# Tuning a nanobody against a HicA family toxin

The surface this nanobody covers lies on a HicA family toxin from a type II toxin-antitoxin system. It spans two helices and their neighbouring loops, where a small hydrophobic patch sits among glutamates and basic side chains.

Target sequence: MSKLPRGIRREKVIKAFKRAGWKVRPTRKGKRHTVMVKEGEQAILSIPRHKVIKPGTLRRLLEDAGLTIEEFLELCR

Starting nanobody: QLQLVESGGGLVQAGGSMRLSCAASRNIYRYLMGWHRQAPGKQRELVAKILFERINYADSVKGRFTISRDNTKNTVYLQMNSLKVEDTAVYYCAADDLRNNLDYWGQGTQVTVSS

Folding the sequences together gives this model.
Amino acid sequence: MSKLPRGIRREKVIKAFKRAGWKVRPTRKGKRHTVMVKEGEQAILSIPRHKVIKPGTLRRLLEDAGLTIEEFLELCR
Amino acid sequence: QLQLVESGGGLVQAGGSMRLSCAASRNIYRYLMGWHRQAPGKQRELVAKILFERINYADSVKGRFTISRDNTKNTVYLQMNSLKVEDTAVYYCAADDLRNNLDYWGQGTQVTVSS
């Protein structure tokens, strides 16, 4: 069973989700979160501003994206 | 459970091209699909792998080989261009079920590149 990273760079998280077919959508002026969407999916990903994404936040994002930690780690390689 | 059948191998002249196909018995969308090869007397090595939109290649084949996937046909392809004698090997299709830590292998197809 793979473990969640203790912390992971925001840009690496966004890149992995792009590799899974998610796309960044324009957000309203002043918004600090990055919003990602995927065709055919009702969920959205709201990725916080912080440079480092904490494990709890990553877990929630992965659940929303429908990805296991193993799939996510492979997308990061 | 998951069966993989490779096809498309054979004899080809150096500089030529060949396309391998790997037909899967089930939908492969959530599998890490890949091509591996084993030359005589050598260890099996990764050639290319694909998961969703993420593609990785071995350095020795970058720019010459292209992996692709057709989920509607449950098929993965390996387009091999600019073939070299050192590409001679048995090529295996593999599917890695990352959710269950299981992998599946085809029986392989021989590719022979003659000078």

On the target, Ala20, Leu67 and Leu75 form the patch, Glu70, Glu71 and Glu74 line one helix, and Arg19, Lys38 and Arg77 supply positive charge. Numbering runs sequentially along each chain, without an antibody scheme. The structures and binding effects here, however plausible, are computed rather than measured. Each variant is made from, and compared with, the incumbent, the best design so far.

## Y31L + F52Y + R54K

Binder Tyr31 makes no steady contact, Phe52 covers the patch, and Arg54 lies against target Arg19 and Leu75 while hydrogen bonding to the Arg77 backbone. What do these mutations do to binding strength?

Predicted strength decreases, so the starting design stays. Tyr52 and Lys54 keep the old contacts and Leu31 remains uninvolved, which leaves the loss unexplained.

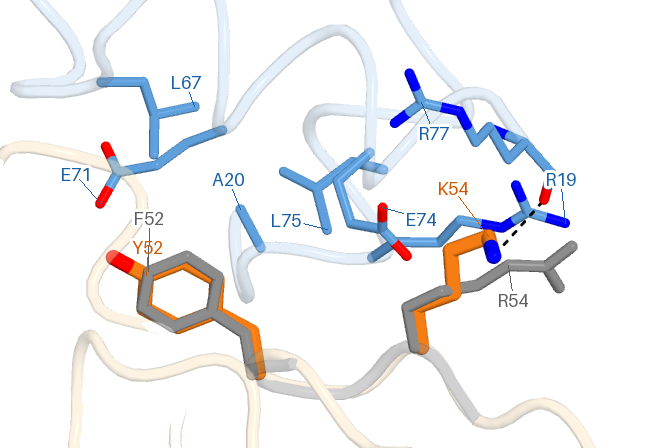
R54K and F52Y near target Arg19, Ala20 and Leu75, with old side chains gray, new ones orange and target residues blue. These views use one predicted model apiece and draw its polar contacts as dashes; the discussion ignores those that don't recur across predictions.

## R30L + L32F + L51V

Binder Arg30 forms a salt bridge with target Glu71 and a hydrogen bond to the Gly66 backbone. Binder Leu32 and Leu51 rest on target Glu74, the latter also on Leu75. How well does this variant bind?

Probably far less well, the prediction says, and no reliable pose emerges. Losing the arginine's polar contacts may contribute, though no mutation is tested alone.

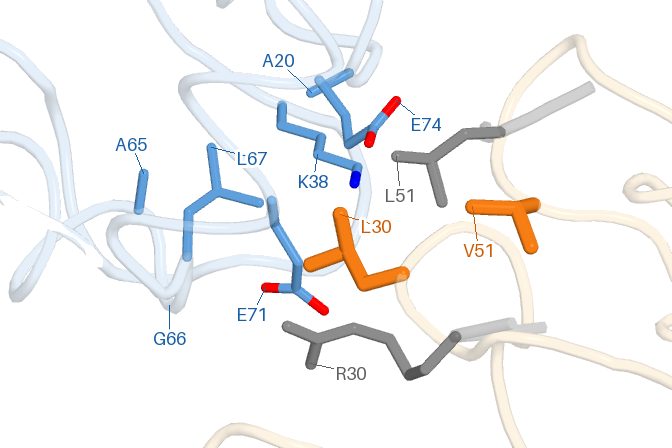
R30L and L51V near target Gly66, Glu71 and Glu74.

## L51W + E53S + R54E

In the binder's CDR2, Leu51 touches target Glu74 and Leu75, Glu53 pairs its backbone with that of target Arg19, and Arg54 reaches target Arg19, Leu75 and Arg77. Is binding tightened or loosened?

Greatly loosened, by the look of the prediction, which cannot place the binder with confidence. Tryptophan may be too bulky against the helix, but the other mutations could matter as much.

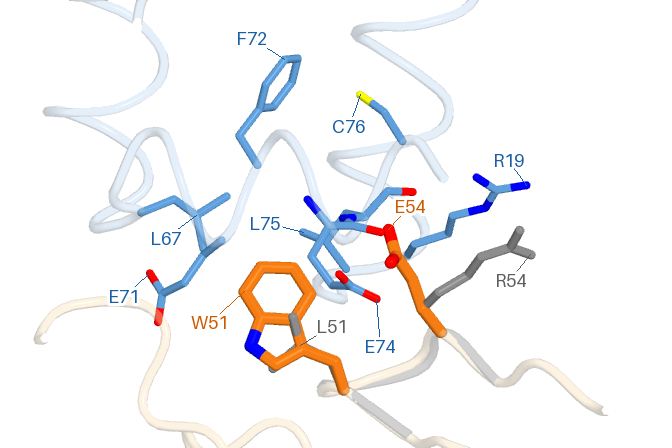
L51W and R54E laid onto the incumbent's pose, near target Arg19, Glu74 and Leu75.

## Y29K + R30E + R99K

Binder Tyr29 hydrogen bonds to target Lys38, Arg30 pairs with target Glu71, and Arg99 leans on target Thr68 and Glu71. Do these mutations hurt or help?

They are predicted to hurt badly, leaving the pose uncertain. Repulsion is a plausible cause, since the old arrangement would put Lys29 near target Lys38 and Glu30 near target Glu71.

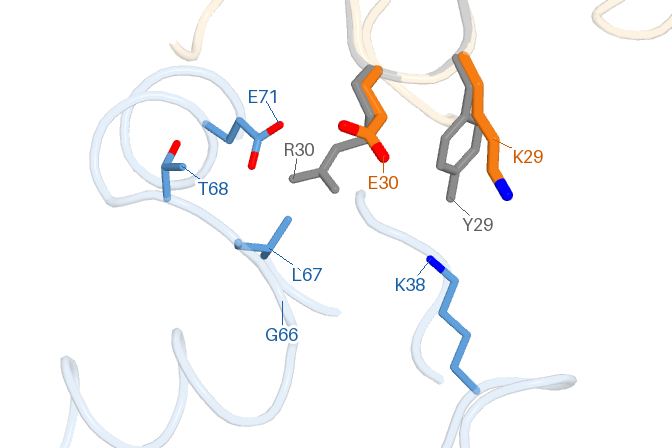
R30E and Y29K laid onto the incumbent's pose, near target Lys38 and Glu71.

## L51Y + F52Y + R54S

Binder Leu51, Phe52 and Arg54 all touch target Leu75. What is the impact of two tyrosines and a serine here?

Computed binding strength falls sharply, with no dependable pose. The added hydroxyls may make this cluster too polar for the patch, but there are no contacts to confirm it.

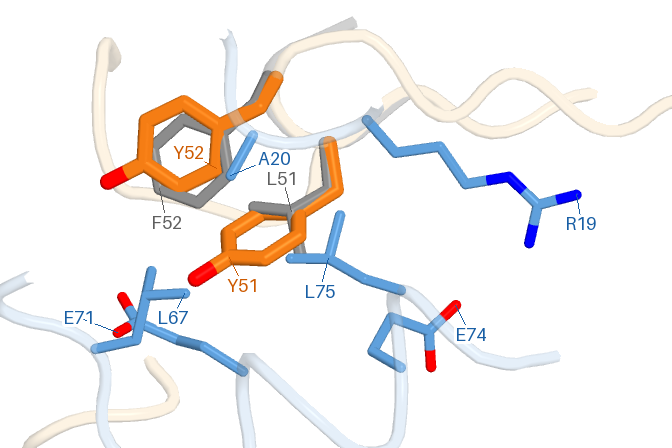
F52Y and L51Y laid onto the incumbent's pose, near target Leu67, Glu71 and Leu75.

## F52Y + R54K + N56D

Binder Phe52 sits on the patch, Arg54 bonds to the backbone of target Arg77, and Asn56 only grazes that same residue. How well does the nanobody bind after these mutations?

It is expected to bind about as well as before, and the incumbent stays. Tyr52 adds a hydrogen bond to target Glu71, Lys54 keeps the backbone bond, and Asp56 approaches the like charge of target Glu74. The gain and the repulsion may cancel.

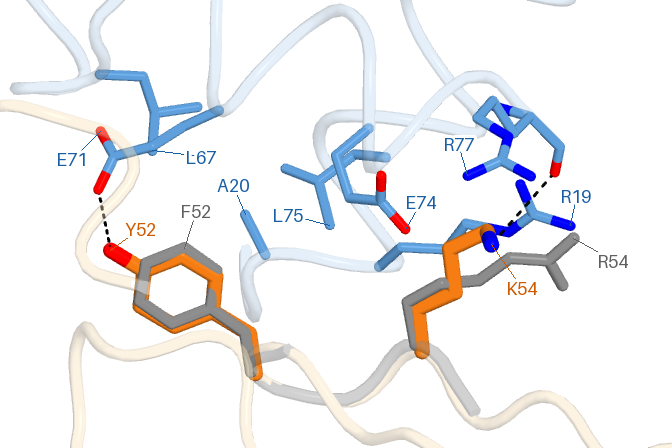
F52Y and R54K near target Arg19, Glu71 and Arg77.

## F52Y + R54L + N56D

The same binder positions change, but leucine now replaces Arg54, the neighbour of target Arg19, Leu75 and Arg77. Does binding tighten or loosen?

Modelled binding loosens a great deal. Leu54 still touches target Arg19 and Leu75 but makes no bond to Arg77. Only position 54 differs from the previous variant, so leucine is less favored than lysine here, perhaps because it takes up room without offering a polar contact.

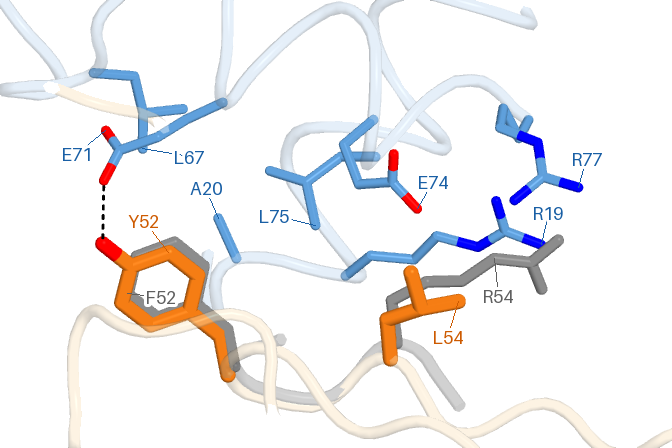
F52Y and R54L near target Arg19, Leu75 and Arg77.

## L32V + F52Y + L98P

Binder Leu32 meets target Glu74, Phe52 covers the patch, and Leu98 in CDR3 lies along target Glu70, Glu71 and Glu74. Does this combination help or hurt?

It hurts predicted binding severely, and no clear pose is found. Valine has a shorter reach and proline restricts the backbone, so packing along the acidic helix may suffer.

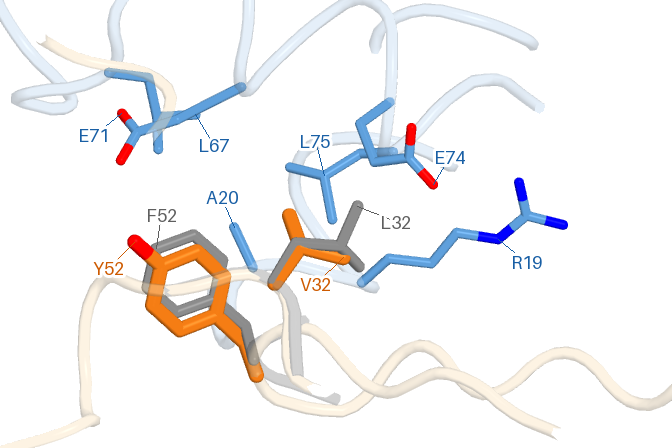
F52Y and L32V laid onto the incumbent's pose, near target Ala20, Glu74 and Leu75.

## K49N + F52H + R54W

Binder Lys49 forms a salt bridge with target Glu74, while Phe52 and Arg54 share target Leu75. How does binding strength respond?

It drops steeply in the prediction, and the binder's placement is unresolved. Removing a salt bridge while putting a more polar ring on the patch could be responsible, as could the bulk of tryptophan.

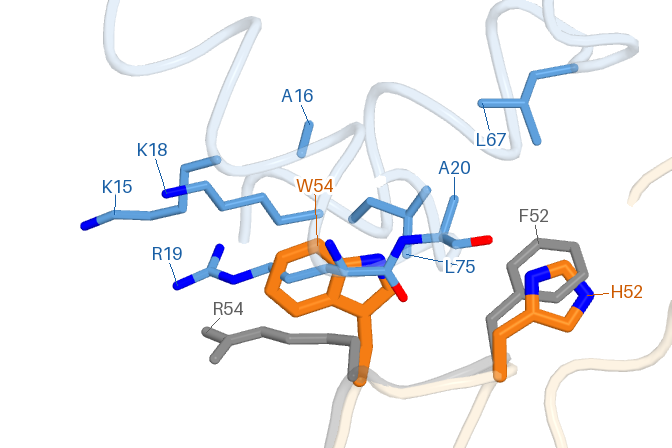
R54W and F52H laid onto the incumbent's pose, near target Arg19, Ala20 and Leu75.

## R30H + L51Y + N56A

Binder Arg30 holds target Gly66 and Glu71, Leu51 contacts target Glu74 and Leu75, and Asn56 brushes target Arg77. How well does this version bind?

Much less well, according to the prediction, which yields no trustworthy pose. Histidine, shorter and mostly neutral, is probably a poor substitute in the salt bridge, though its share of the loss is unknown.

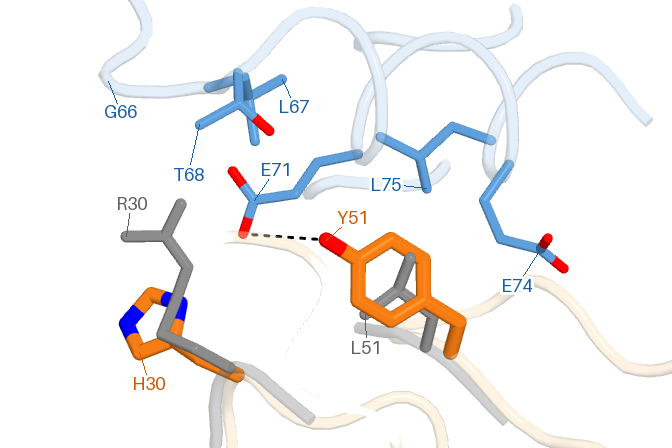
L51Y and R30H near target Gly66, Glu71 and Leu75.

## F52Y + R54G + N56D

Binder Phe52 on the patch and Asn56 at the rim change again, while Arg54 loses the whole side chain that lies against target Arg19 and Leu75. Is binding tightened or loosened?

Tightened, as modelled, and this variant becomes the incumbent. Gly54 makes a backbone-to-backbone hydrogen bond with target Arg19, and Asp56 forms a salt bridge with the same arginine. Tyr52 bonds to target Glu71, although binder Tyr29 releases target Lys38.

The lysine and leucine versions differ only at position 54, so glycine makes the difference in this setting. It probably clears room for the target's arginine to reach the aspartate.

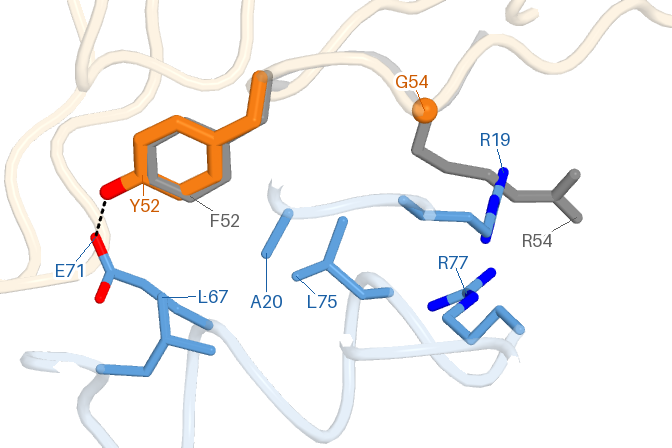
F52Y and R54G near target Arg19, Glu71 and Leu75.

## Y31L + L51F + N101G

Binder Leu51 rests on target Glu74 and Leu75, while Tyr31 and Asn101 have no lasting contact. Do these mutations hurt or help?

Neither, in the prediction, so they are not kept. Phe51 extends onto target Glu71, and binder Tyr29 regains target Lys38. However, binder Tyr52 loses target Glu71 and binder Leu98 loses target Glu70, which suggests an even trade.

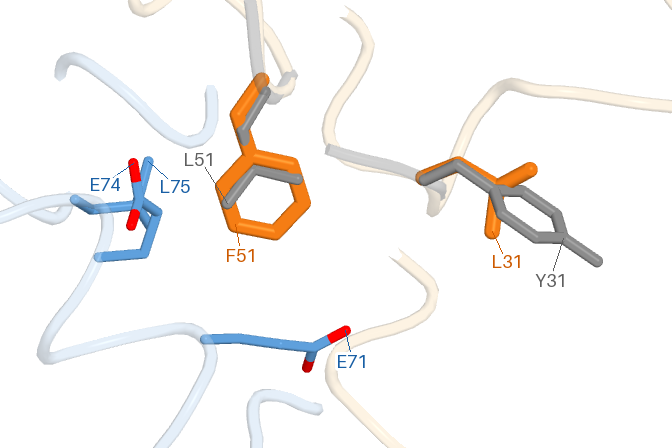
L51F and Y31L with target Glu71, Glu74 and Leu75.

## Y31L + L51F + D103S

Binder Tyr31 and the helix-facing Leu51 change as before, now with Asp103, a CDR3 residue lacking steady target contact. What happens to binding strength?

Predicted strength increases, and all three mutations pass into the new incumbent. The contacts shift just as in the previous variant, so they do not explain the gain. The two variants differ only at positions 101 and 103. Removing a negative charge may suit this acidic site, or keeping Asn101 may steady the loop.

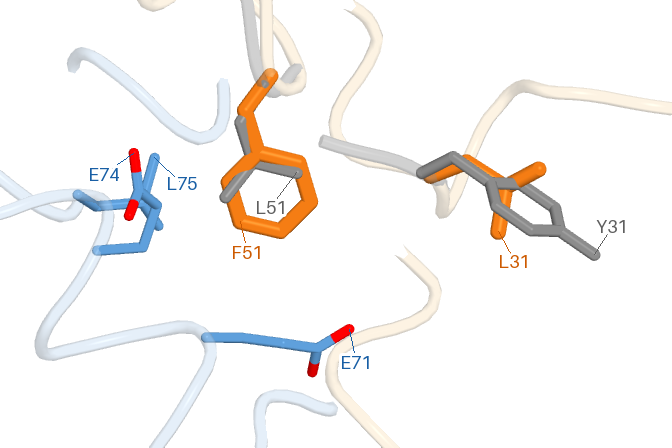
L51F and Y31L with target Glu71, Glu74 and Leu75.

## Y52I + I55T + L98F

Binder Tyr52 now covers target Ala20 and Leu67, Ile55 skims target Arg19, and Leu98 meets target Glu71 and Glu74. How well does the resulting variant bind?

Probably less well than the incumbent, by prediction. Phe98 adds target Glu70, but Ile52 no longer reaches target Leu67, and binder Arg99 loses its packing against target Glu71. Spanning the patch may require a large ring.

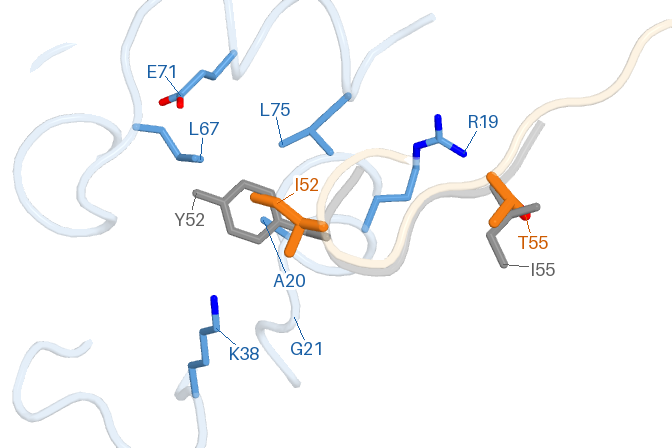
Y52I and I55T near target Arg19, Ala20 and Leu67.

## Y29Q + R30L + I55N

Binder Tyr29 bonds to target Lys38 and Arg30 to target Gly66 and Glu71, while Ile55 hardly meets target Arg19. Does this set tighten or loosen binding?

It loosens computed binding. Gln29 finds no steady partner, Leu30 only grazes target Glu71, and Asn55 stays marginal. The lost polar contacts of CDR1 are the likeliest cause.

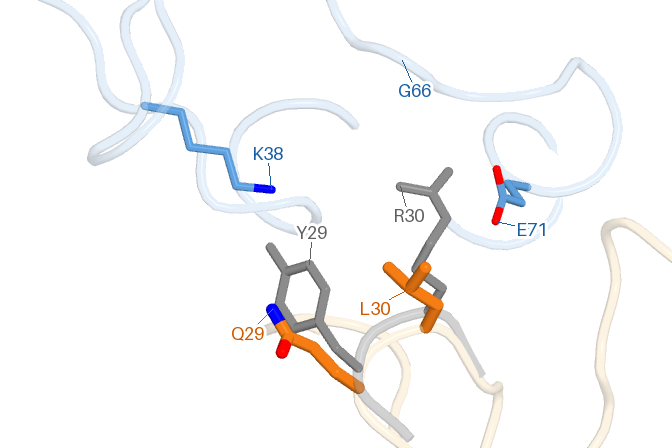
R30L and Y29Q near target Lys38, Gly66 and Glu71.

## L32I + D56S + R99W

Binder Leu32 touches target Glu74, and Asp56 pairs with target Arg19. Binder Arg99 now bonds to the target's Gly66 backbone, rests on Thr68 and forms a salt bridge with Glu71. Does replacing them help or hurt?

It is expected to hurt greatly, and no convincing pose remains. Neither serine nor tryptophan can form a salt bridge, which may weaken both sides of the interface at once.

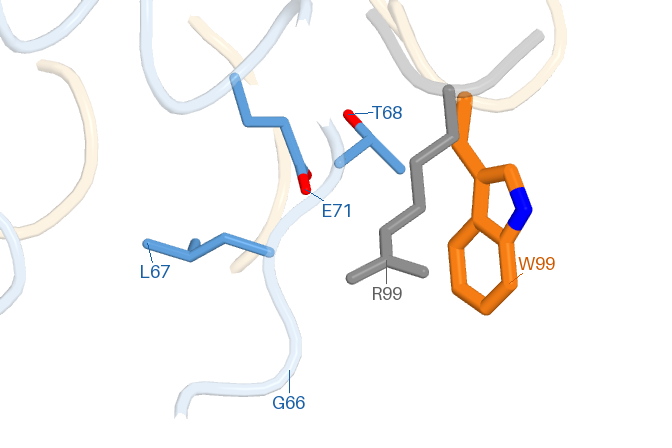
R99W laid onto the incumbent's pose, near target Gly66, Thr68 and Glu71.

## E53D + D56W + L98E

Binder Glu53 contacts target Arg19 and Gly21, Asp56 balances that arginine's charge, and Leu98 lies on the acidic helix. What is the effect on binding strength?

Modelled strength decreases sharply. Asp53 keeps the backbone bond but loses target Gly21, Trp56 trades the salt bridge for packing against target Arg19 and Leu75, and Glu98 faces the like charge of target Glu74. Binder Tyr29 also loses its hydrogen bond. Poorer charge matching probably contributes.

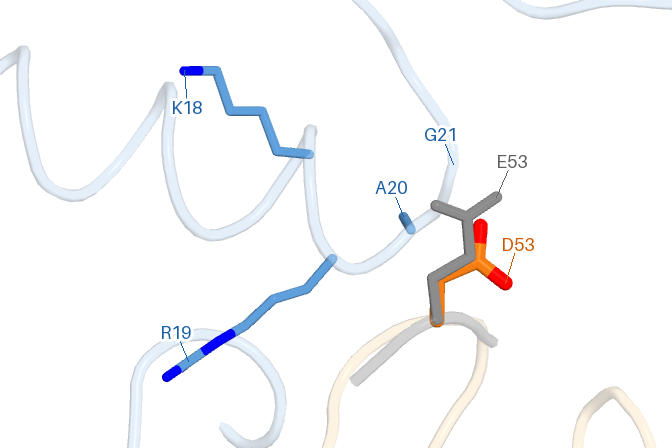
E53D near target Lys18, Arg19, Ala20 and Gly21.

## Y29E + E53S + G54L

Binder Tyr29 bonds to target Lys38, while Glu53 and Gly54 both hold the backbone of target Arg19. How well does the nanobody bind with these mutations?

Less well, the prediction suggests. Glu29 makes no steady contact despite its complementary charge, while Ser53 keeps the backbone pairing. Leu54 settles against target Arg19 and Leu75, and binder Asp56 loses its salt bridge, consistent with a side chain at position 54 getting in the way.

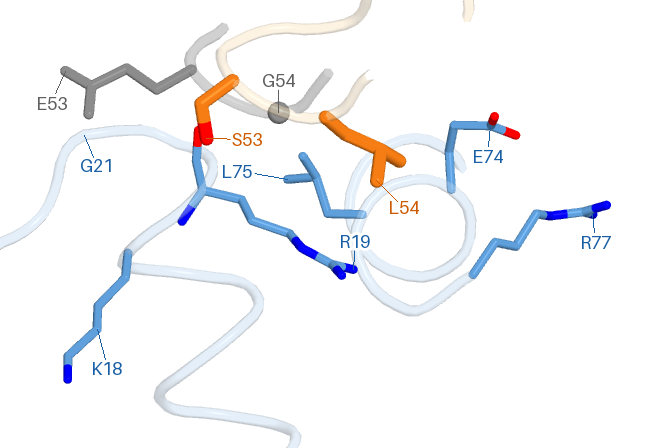
E53S and G54L near target Arg19, Gly21 and Leu75.

## What does this target want from a binder?

The best design overall carries Y31L + L51F + F52Y + R54G + N56D + D103S and is predicted to bind far better than the start.

Final sequence: QLQLVESGGGLVQAGGSMRLSCAASRNIYRLLMGWHRQAPGKQRELVAKIFYEGIDYADSVKGRFTISRDNTKNTVYLQMNSLKVEDTAVYYCAADDLRNNLSYWGQGTQVTVSS

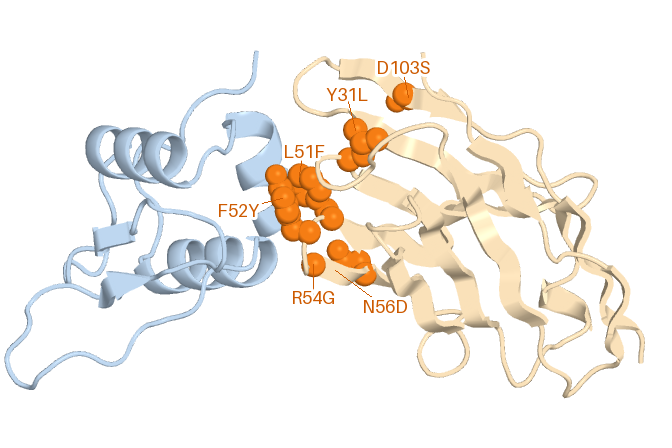
The whole final complex, with the target pale blue, the binder pale orange and side chains that differ from the start as orange spheres.

Along the acidic helix, the predictions favor positive charge: binder Arg30 and Arg99 engage target Glu71 and the Gly66 backbone, and binder Lys49 pairs with target Glu74. They favor nonpolar side chains at binder positions 32, 51 and 98 against that helix, and a large aromatic ring at 52 over target Ala20 and Leu67. Binder Tyr29 adds a hydrogen bond to target Lys38, though it comes and goes.

Around target Arg19, the favored arrangement is backbone pairing from binder positions 53 and 54, with glycine at 54 and aspartate at 56. The glycine has the most direct support, while the other preferences are inferred from grouped mutations.

The predictions argue against leucine at 54, acidic residues at 30 or 98, and giving up the salt bridges. Variants with tyrosine or tryptophan at 51, or proline at 98, also fare poorly, though always in the company of other mutations.